# Designing a nanobody against toxin CcdB

Target, toxin CcdB from Stenotrophomonas: MAQYDVFKNPGRNPAIPYVVDVQSPSLDGYHRRMVVPLVLRAALQDIHHPTLNPLFVIERKQCVLHPLEMVSVPASKLGEPLHSLSAHANTLMDAIDMLISQT

Starting nanobody, numbered sequentially along the chain: EVQLVESGGGLVQPGGSLRLSCAASGYTFSSYANGWYRQAPGKGREFVAAIFISGVTLYADSVKGRFTISRDNSKNTVYLQMNSLRAEDTAVYYCAAENALGIDDGYWGQGTQVTVSS

This is the structural model for those sequences.
Amino acid sequence: MAQYDVFKNPGRNPAIPYVVDVQSPSLDGYHRRMVVPLVLRAALQDIHHPTLNPLFVIERKQCVLHPLEMVSVPASKLGEPLHSLSAHANTLMDAIDMLISQT
Amino acid sequence: EVQLVESGGGLVQPGGSLRLSCAASGYTFSSYANGWYRQAPGKGREFVAAIFISGVTLYADSVKGRFTISRDNSKNTVYLQMNSLRAEDTAVYYCAAENALGIDDGYWGQGTQVTVSS
Repeated sequence: MAQYDVFKNPGRNPAIPYVVDVQSPSLDGYHRRMVVPLVLRAALQDIHHPTLNPLFVIERKQCVLHPLEMVSVPASKLGEPLHSLSAHANTLMDAIDMLISQT
Repeated sequence: EVQLVESGGGLVQPGGSLRLSCAASGYTFSSYANGWYRQAPGKGREFVAAIFISGVTLYADSVKGRFTISRDNSKNTVYLQMNSLRAEDTAVYYCAAENALGIDDGYWGQGTQVTVSS
């Protein structure tokens, strides 16, 4: 599994169909992965922060990234990746940088 | 010991309102996301609403615009305000405490009955 891989949410909340792996490749040897929820747009009521909460289309669903809900999960809880958001790496990292870095 | 205790259920006419409460004890309340689920007779348990630790709220399509989830960390309590109730809202409502994803270590309440009937 690699940074930007998208997995089905192994949890039970159907409003969060996917998670995205945001862990640096230098940390690929660890047993745990840092993942960010991808929340169904339809389940949200409120306005998204345009940089912090970017929208992606995954399996024809509109999904919104929520970096403030980032969690560490055992790698064994993640199944096979569905695909990768590596083509959107700049957008994902801009969202993470808003959370962690000041520019 | 961990406890989640739902209250506020009852019998209500269509178009009416109820406010459910879920009082939590035995764990660090502010460290969990909270959710409401419901189960109608002969059906599986379905998602109703969730509130993240960040305060972001999520709703099932069937209740969006009618129900409001909220919480009060000072009282260790989660609420579900249910407005414009319909017969299809009839179910046992369960409170849950879980991580944002709904993985592992979740806690469930015993449920409170909501019946919408004329």

All structures here are computed, so every effect on binding is a prediction rather than a measurement.

## Round 1

The swap is F to L at position 52, in the binder's CDR2, where the ring rests against target I16, V39, H66 and E69. It is predicted to boost binding and becomes the best design so far.

Leucine keeps I16 and E69. Binder I53 gains a backbone hydrogen bond to E69 and F47 reaches target N13, though L101 loses its backbone bond to target R12. The smaller hydrophobe may let CDR2 settle more comfortably.

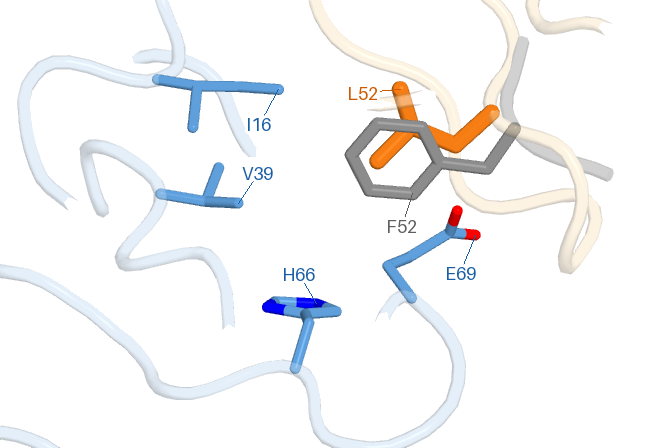
F to L at position 52 beside target I16, V39, H66 and E69, with the old side chain gray, the new one orange and target residues blue. The close-ups each come from a single predicted structure, whose polar contacts are dashed; some don't hold up in repeat predictions, and the text doesn't count them.

## Round 2

Next is V to N at position 56, a CDR2 residue lying against target H66. This design is predicted to bind more weakly and is dropped.

Asparagine hydrogen bonds to H66, but binder L52 loses target I16. The polar contact apparently does not repay the lost packing.

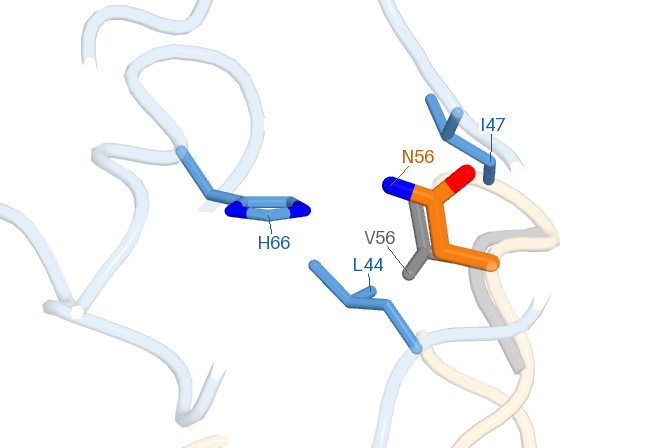
V to N at position 56 near target L44, I47 and H66.

## Round 3

Two CDR2 swaps come together: I to G at position 53 and L to I at position 58. I53 bonds to target E69 through its backbone, while L58 nestles among target A15, I16, V39, A43 and L44. The pair is predicted to diminish binding and is discarded.

The backbone bond disappears, I58 reaches only A15 and I16, and binder F47 loses A15. A looser loop or the differently branched side chain could be responsible.

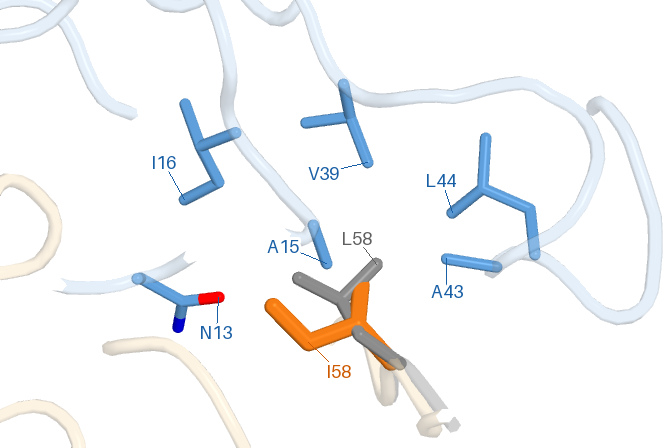
L to I at position 58 among target A15, I16, V39, A43 and L44.

## Round 4

This round tries Y to H at position 107, a CDR3 residue that only grazes target R12. Predicted binding is essentially unchanged, so tyrosine stays.

Histidine is just as peripheral, which probably explains the tolerance.

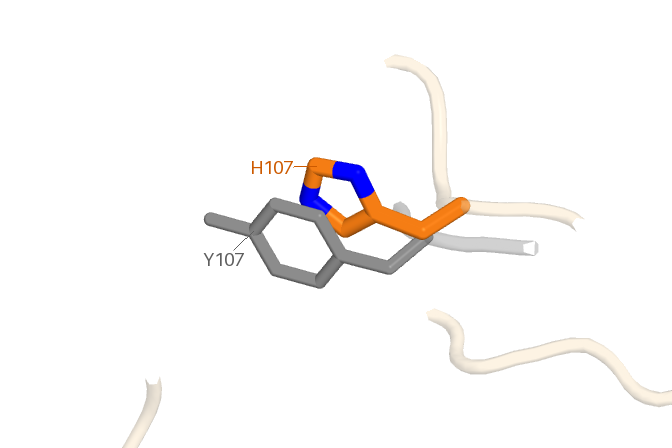
Y to H at position 107, with no target residue near enough to draw.

## Round 5

The swap is V to H at position 56, replacing the valine against target H66. It is predicted to be very harmful, and valine is kept.

Histidine both packs against and hydrogen bonds to H66, and binder L101 regains its backbone bond to target R12. Yet binder L52 again loses target I16, suggesting that satisfying H66 disturbs neighboring packing.

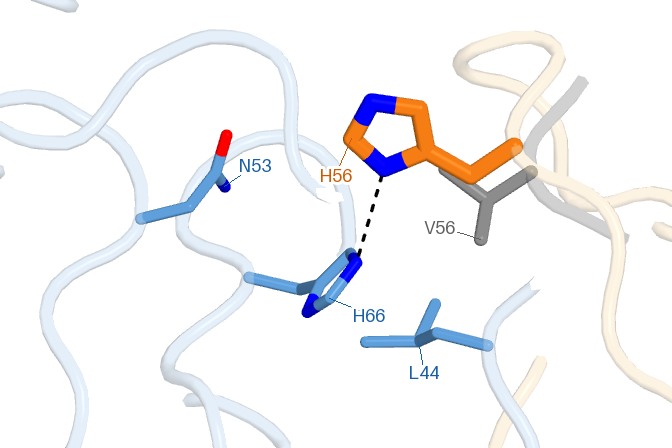
V to H at position 56 near target L44, N53 and H66.

## Round 6

This design combines V to F at position 56, L to R at 58, E to V at 98 and D to E at 105. V56 touches target H66, L58 fills the patch around target V39, and in CDR3, E98 forms a salt bridge with target R12, which D105 merely brushes. The set is predicted to diminish binding sharply and is abandoned.

No reliable pose emerges. Putting charge in a hydrophobic patch and removing a salt bridge are both plausible causes.

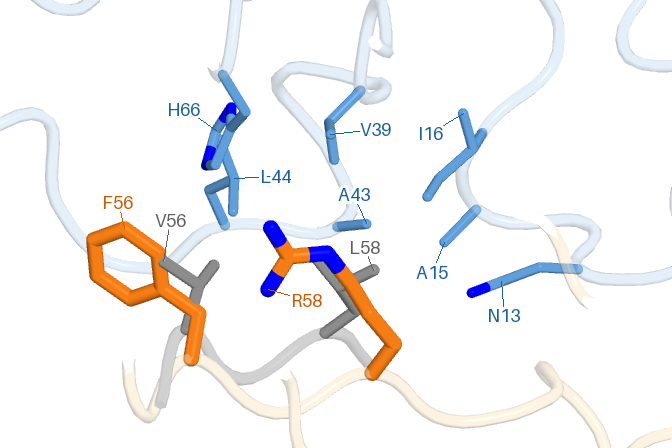
L to R at position 58 and V to F at 56 near target I16, V39, L44 and H66.

## Round 7

Here the swap is Y to W at position 59, in CDR2. The tyrosine leans on target Q45 and makes a backbone-to-backbone hydrogen bond with target A43. The change is predicted to be harmless but brings no gain, so it is not kept.

Tryptophan preserves both contacts, and its larger ring seems to add nothing.

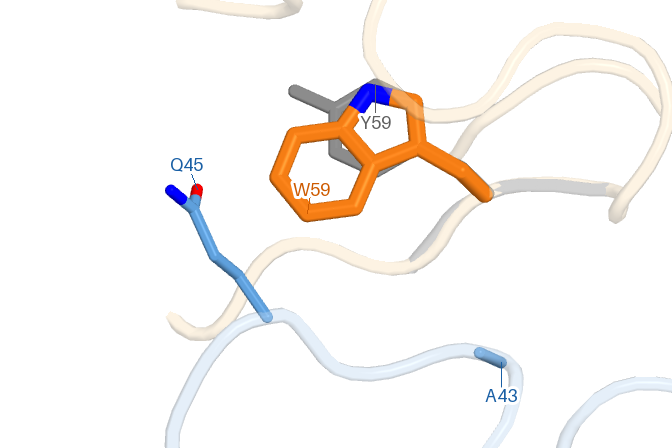
Y to W at position 59 beside target A43 and Q45.

## Round 8

The swaps are T to V at position 57 and I to L at 103. T57 skims target A43, L44 and Q45, while I103, in CDR3, packs against target P10, V73 and K77. Predicted binding holds about level, and neither is carried forward.

V57 remains marginal, and L103 keeps P10 and V73 but loses K77. These similarly sized replacements appear to do much the same job.

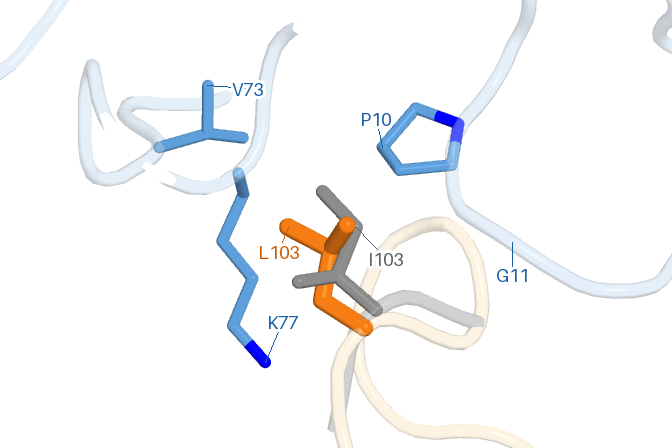
I to L at position 103 near target P10, G11, V73 and K77.

## Round 9

Now come L to S at position 52 and I to Y at 53. L52 contacts target I16 and E69, and the I53 backbone bonds to E69. The design is predicted to bind far more weakly and is set aside.

S52 touches target A15 instead, Y53 finds no stable partner, and binder S54 loses its backbone bond to E69. CDR2 seems to have slipped off that glutamate.

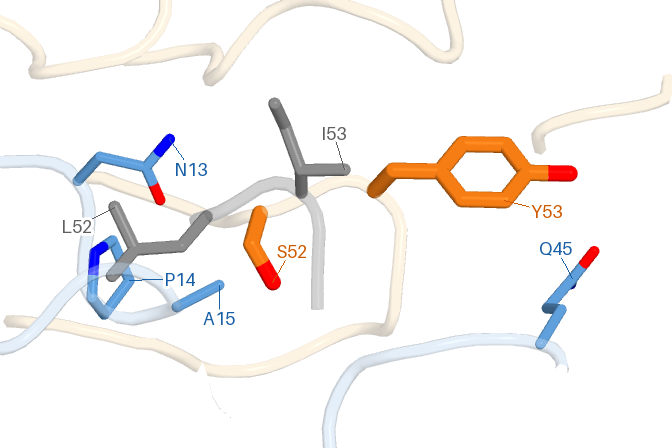
L to S at position 52 and I to Y at 53 near target N13, P14, A15 and Q45, with the old binder overlaid on the new pose.

## Round 10

This round makes A to H at position 50, L to Y at 52, V to N at 56 and E to Q at 98. On the target, A50 grazes N13, L52 contacts I16 and E69, V56 meets H66, and E98 pairs with R12. Together they are predicted to be very harmful, and none is kept.

H50 and Y52 keep the old contacts, but N56 and Q98 hold nothing steadily. Binder I53 and S54 also lose their backbone bonds to E69. Weakened anchoring at both R12 and E69 probably contributes.

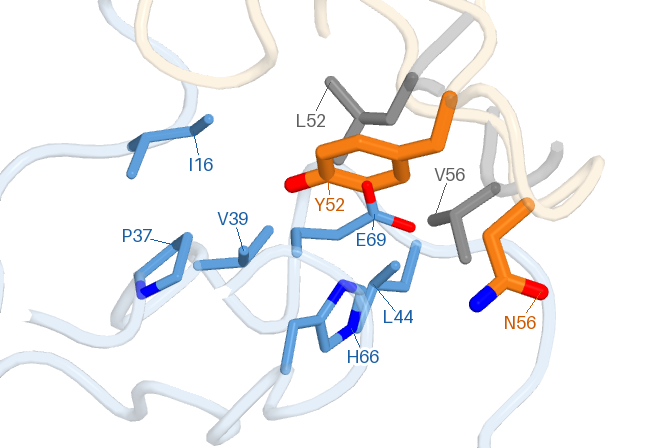
L to Y at position 52 and V to N at 56 near target I16, V39, H66 and E69.

## Round 11

The lone swap is L to Q at position 52, where leucine touches target I16 and E69. It is predicted to diminish binding, so leucine remains.

Glutamine keeps E69 but loses I16, and binder I53's backbone bond goes too. A polar amide is likely a poor partner for the hydrophobic I16.

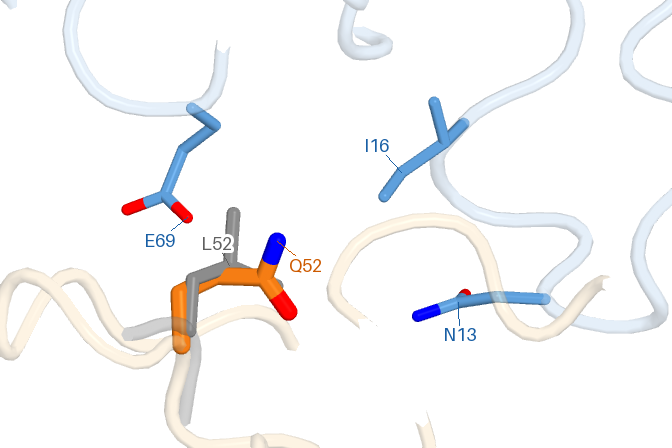
L to Q at position 52 near target N13, I16 and E69.

## Round 12

Next is Y to S at position 59, removing the ring that rests on target Q45. The predicted effect is neutral, and the best design so far stands.

Serine loses Q45 but retains the backbone bond to target A43. Taken with round 7, this suggests the side chain matters little here.

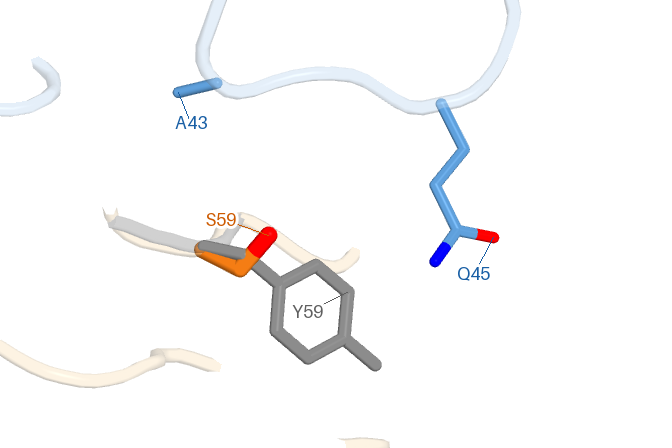
Y to S at position 59 beside target A43 and Q45.

## Round 13

CDR2 receives L to G at position 52, I to P at 53, L to P at 58 and Y to R at 59. The originals engage target I16, E69, the V39 patch and A43, respectively. This version is predicted to bind much more weakly and is dropped.

It has no dependable pose. Prolines restrict the backbone and cannot donate amide hydrogen bonds, and with both leucines gone, the loop may lose both shape and grip.

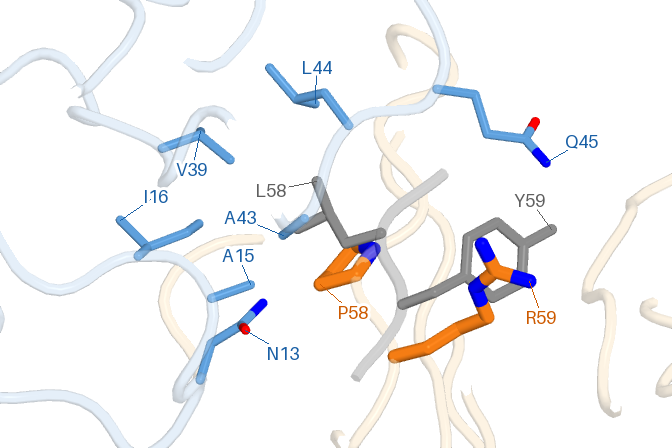
L to P at position 58 and Y to R at 59 near target I16, V39, A43, L44 and Q45.

## Round 14

The swaps are L to S at position 58 and D to S at 105. L58 sits in the hydrophobic patch around target V39, and D105 is at the fringe of target R12. They are predicted to diminish binding greatly and are discarded.

S58 only brushes target A15 and A43, binder F47 loses target N13, and binder K64 loses its bond to target L44. A new salt bridge from binder D104 to target K77 does not compensate. S105 stays peripheral, making the emptied patch the likelier cause.

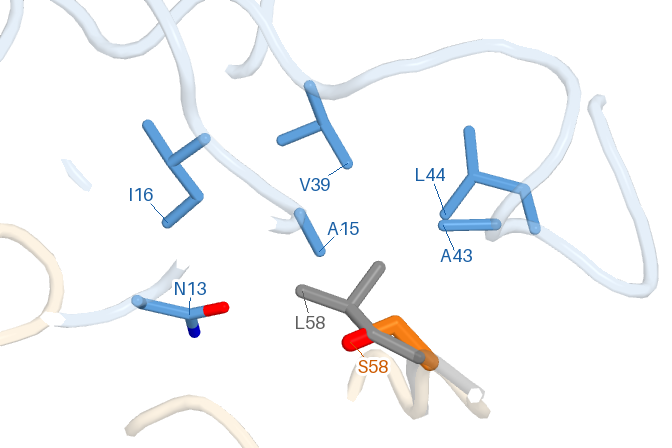
L to S at position 58 among target A15, I16, V39, A43 and L44.

## Round 15

This design has L to S at position 52, G to S at 55, E to K at 98 and G to Y at 102. On the target, L52 contacts I16 and E69, G55 skims E69, E98 pairs with R12, and G102 lies beside G11 and R12. The combination is predicted to be severely harmful and goes no further.

No trustworthy pose is found. Lysine could repel R12, and tyrosine may crowd a tight turn, but neither is tested alone.

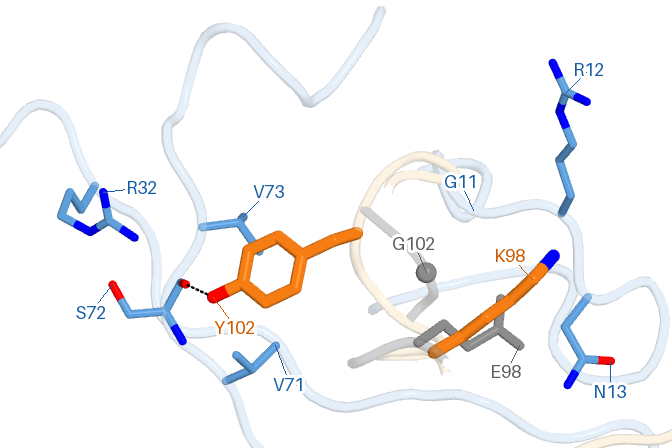
G to Y at position 102 and E to K at 98 near target G11, R12, N13 and V71.

## Round 16

The swaps are L to V at position 52, I to V at 53, Y to H at 59 and G to R at 106. On the target, L52 touches I16 and E69, I53 bonds to E69, Y59 engages A43 and Q45, and G106 grazes R12. Binding is predicted to weaken a great deal, so all are dropped.

V52 misses I16, V53 loses the backbone bond, H59 keeps only A43, and binder L58 loses target V39. R106 presses against the like-charged R12. Thinner packing and repulsion may both contribute.

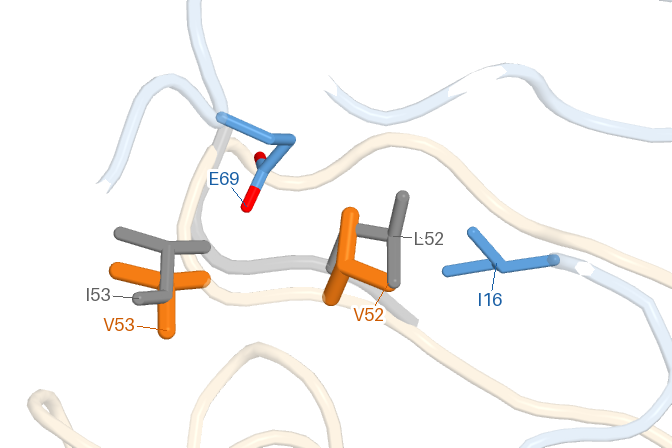
L to V at position 52 and I to V at 53 beside target I16 and E69.

## Round 17

Here we have S to N at position 54 and A to M at 96. S54 hydrogen bonds to target E69 through both backbone and side chain, while A96 is barely within reach of target R12. The pair is predicted to be very harmful and is not kept.

The complex cannot be placed with confidence. Asparagine might spoil the fit to E69, or methionine might crowd the base of CDR3.

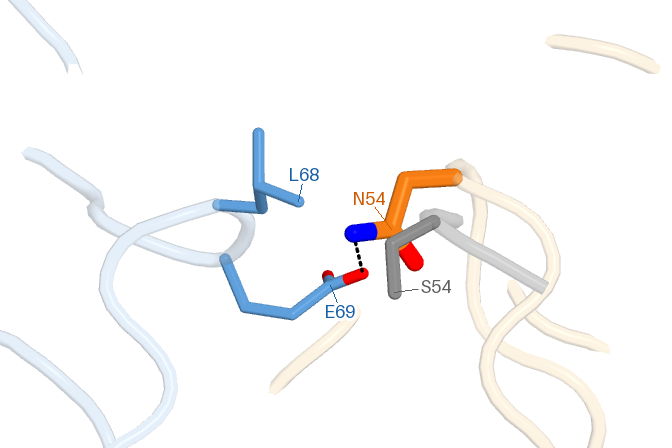
S to N at position 54 beside target L68 and E69.

## Round 18

CDR3 gets A to S at position 100 and D to S at 105. A100 lightly touches target I16 and E69, and D105 skims target R12. This design is predicted to bind more tightly and becomes the best design so far.

S100 just brushes target V71, and S105 has no lasting contact, so the contacts do not explain the gain.

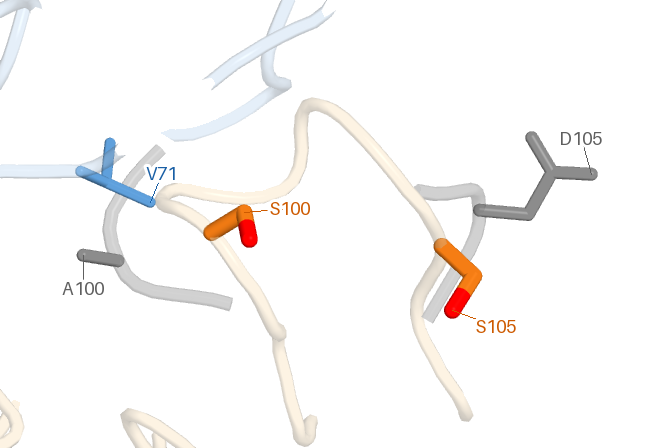
A to S at position 100 and D to S at 105 near target V71, with the old binder overlaid on the new pose.

## Round 19

The swaps are L to F at position 52, V to N at 56, L to N at 101 and I to L at 103. On the target, L52 touches I16 and E69, V56 meets H66, L101 covers P37 and V71, and I103 contacts P10, V73 and K77. The set is predicted to boost binding and is carried forward.

F52 adds P37 and V39. N56 and N101 both hydrogen bond to E69, while L103 moves onto V19, P37 and V71. Binder G102 bonds to target N9 and binder D104 forms a salt bridge with K77, though binder S54 loses its backbone bond to E69.

CDR3 seems to rearrange, with L103 taking over L101's hydrophobic role. F52, N56 and L103 offered no advantage earlier, so context probably matters, and no single swap can take the credit.

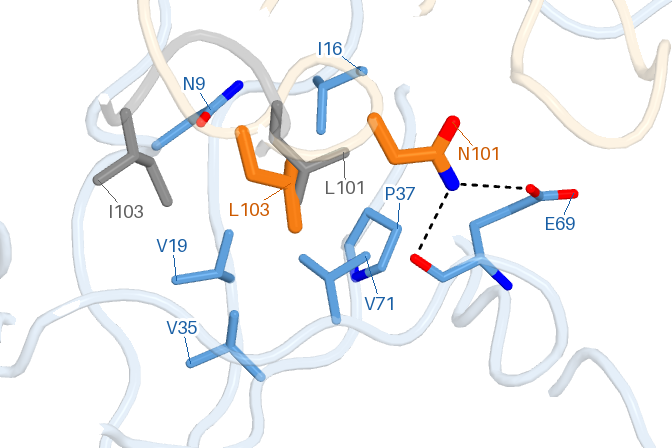
I to L at position 103 and L to N at 101 near target V19, P37, E69 and V71, with the old binder overlaid on the new pose.

## What CcdB wants from a binder

Round 19 gives the best design overall, predicted to bind far more tightly than the start: EVQLVESGGGLVQPGGSLRLSCAASGYTFSSYANGWYRQAPGKGREFVAAIFISGNTLYADSVKGRFTISRDNSKNTVYLQMNSLRAEDTAVYYCAAENSNGLDSGYWGQGTQVTVSS

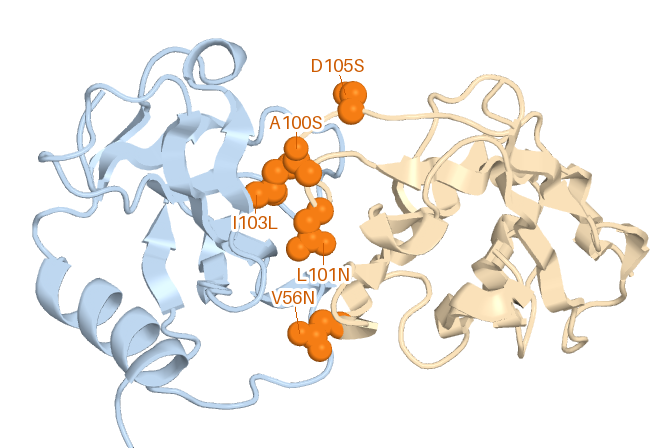
The final complex, with the target pale blue, the binder pale orange and side chains that differ from the start as orange spheres.

The predictions favor hydrophobic cover at binder positions 52, 58 and 103. Position 52 suits leucine or phenylalanine against target I16, depending on its neighbors. Position 58 suits leucine across target A15, V39 and L44, and L103 covers target V19, P37 and V71. Framework F47 adds packing on target N13 to A15.

Around these, the models favor hydrogen-bond donors facing target E69 (binder S54, N56 and N101) and acidic side chains opposite target R12 and K77 (binder E98 and D104). Position 59 holds target A43 through its backbone and tolerates varied side chains.

The predictions argue against small or polar residues at 52 and 58, and against trading packing on target I16 for a hydrogen bond to H66. Prolines in CDR2 and positive charge near target R12 also look unfavorable, though they appear only alongside other swaps.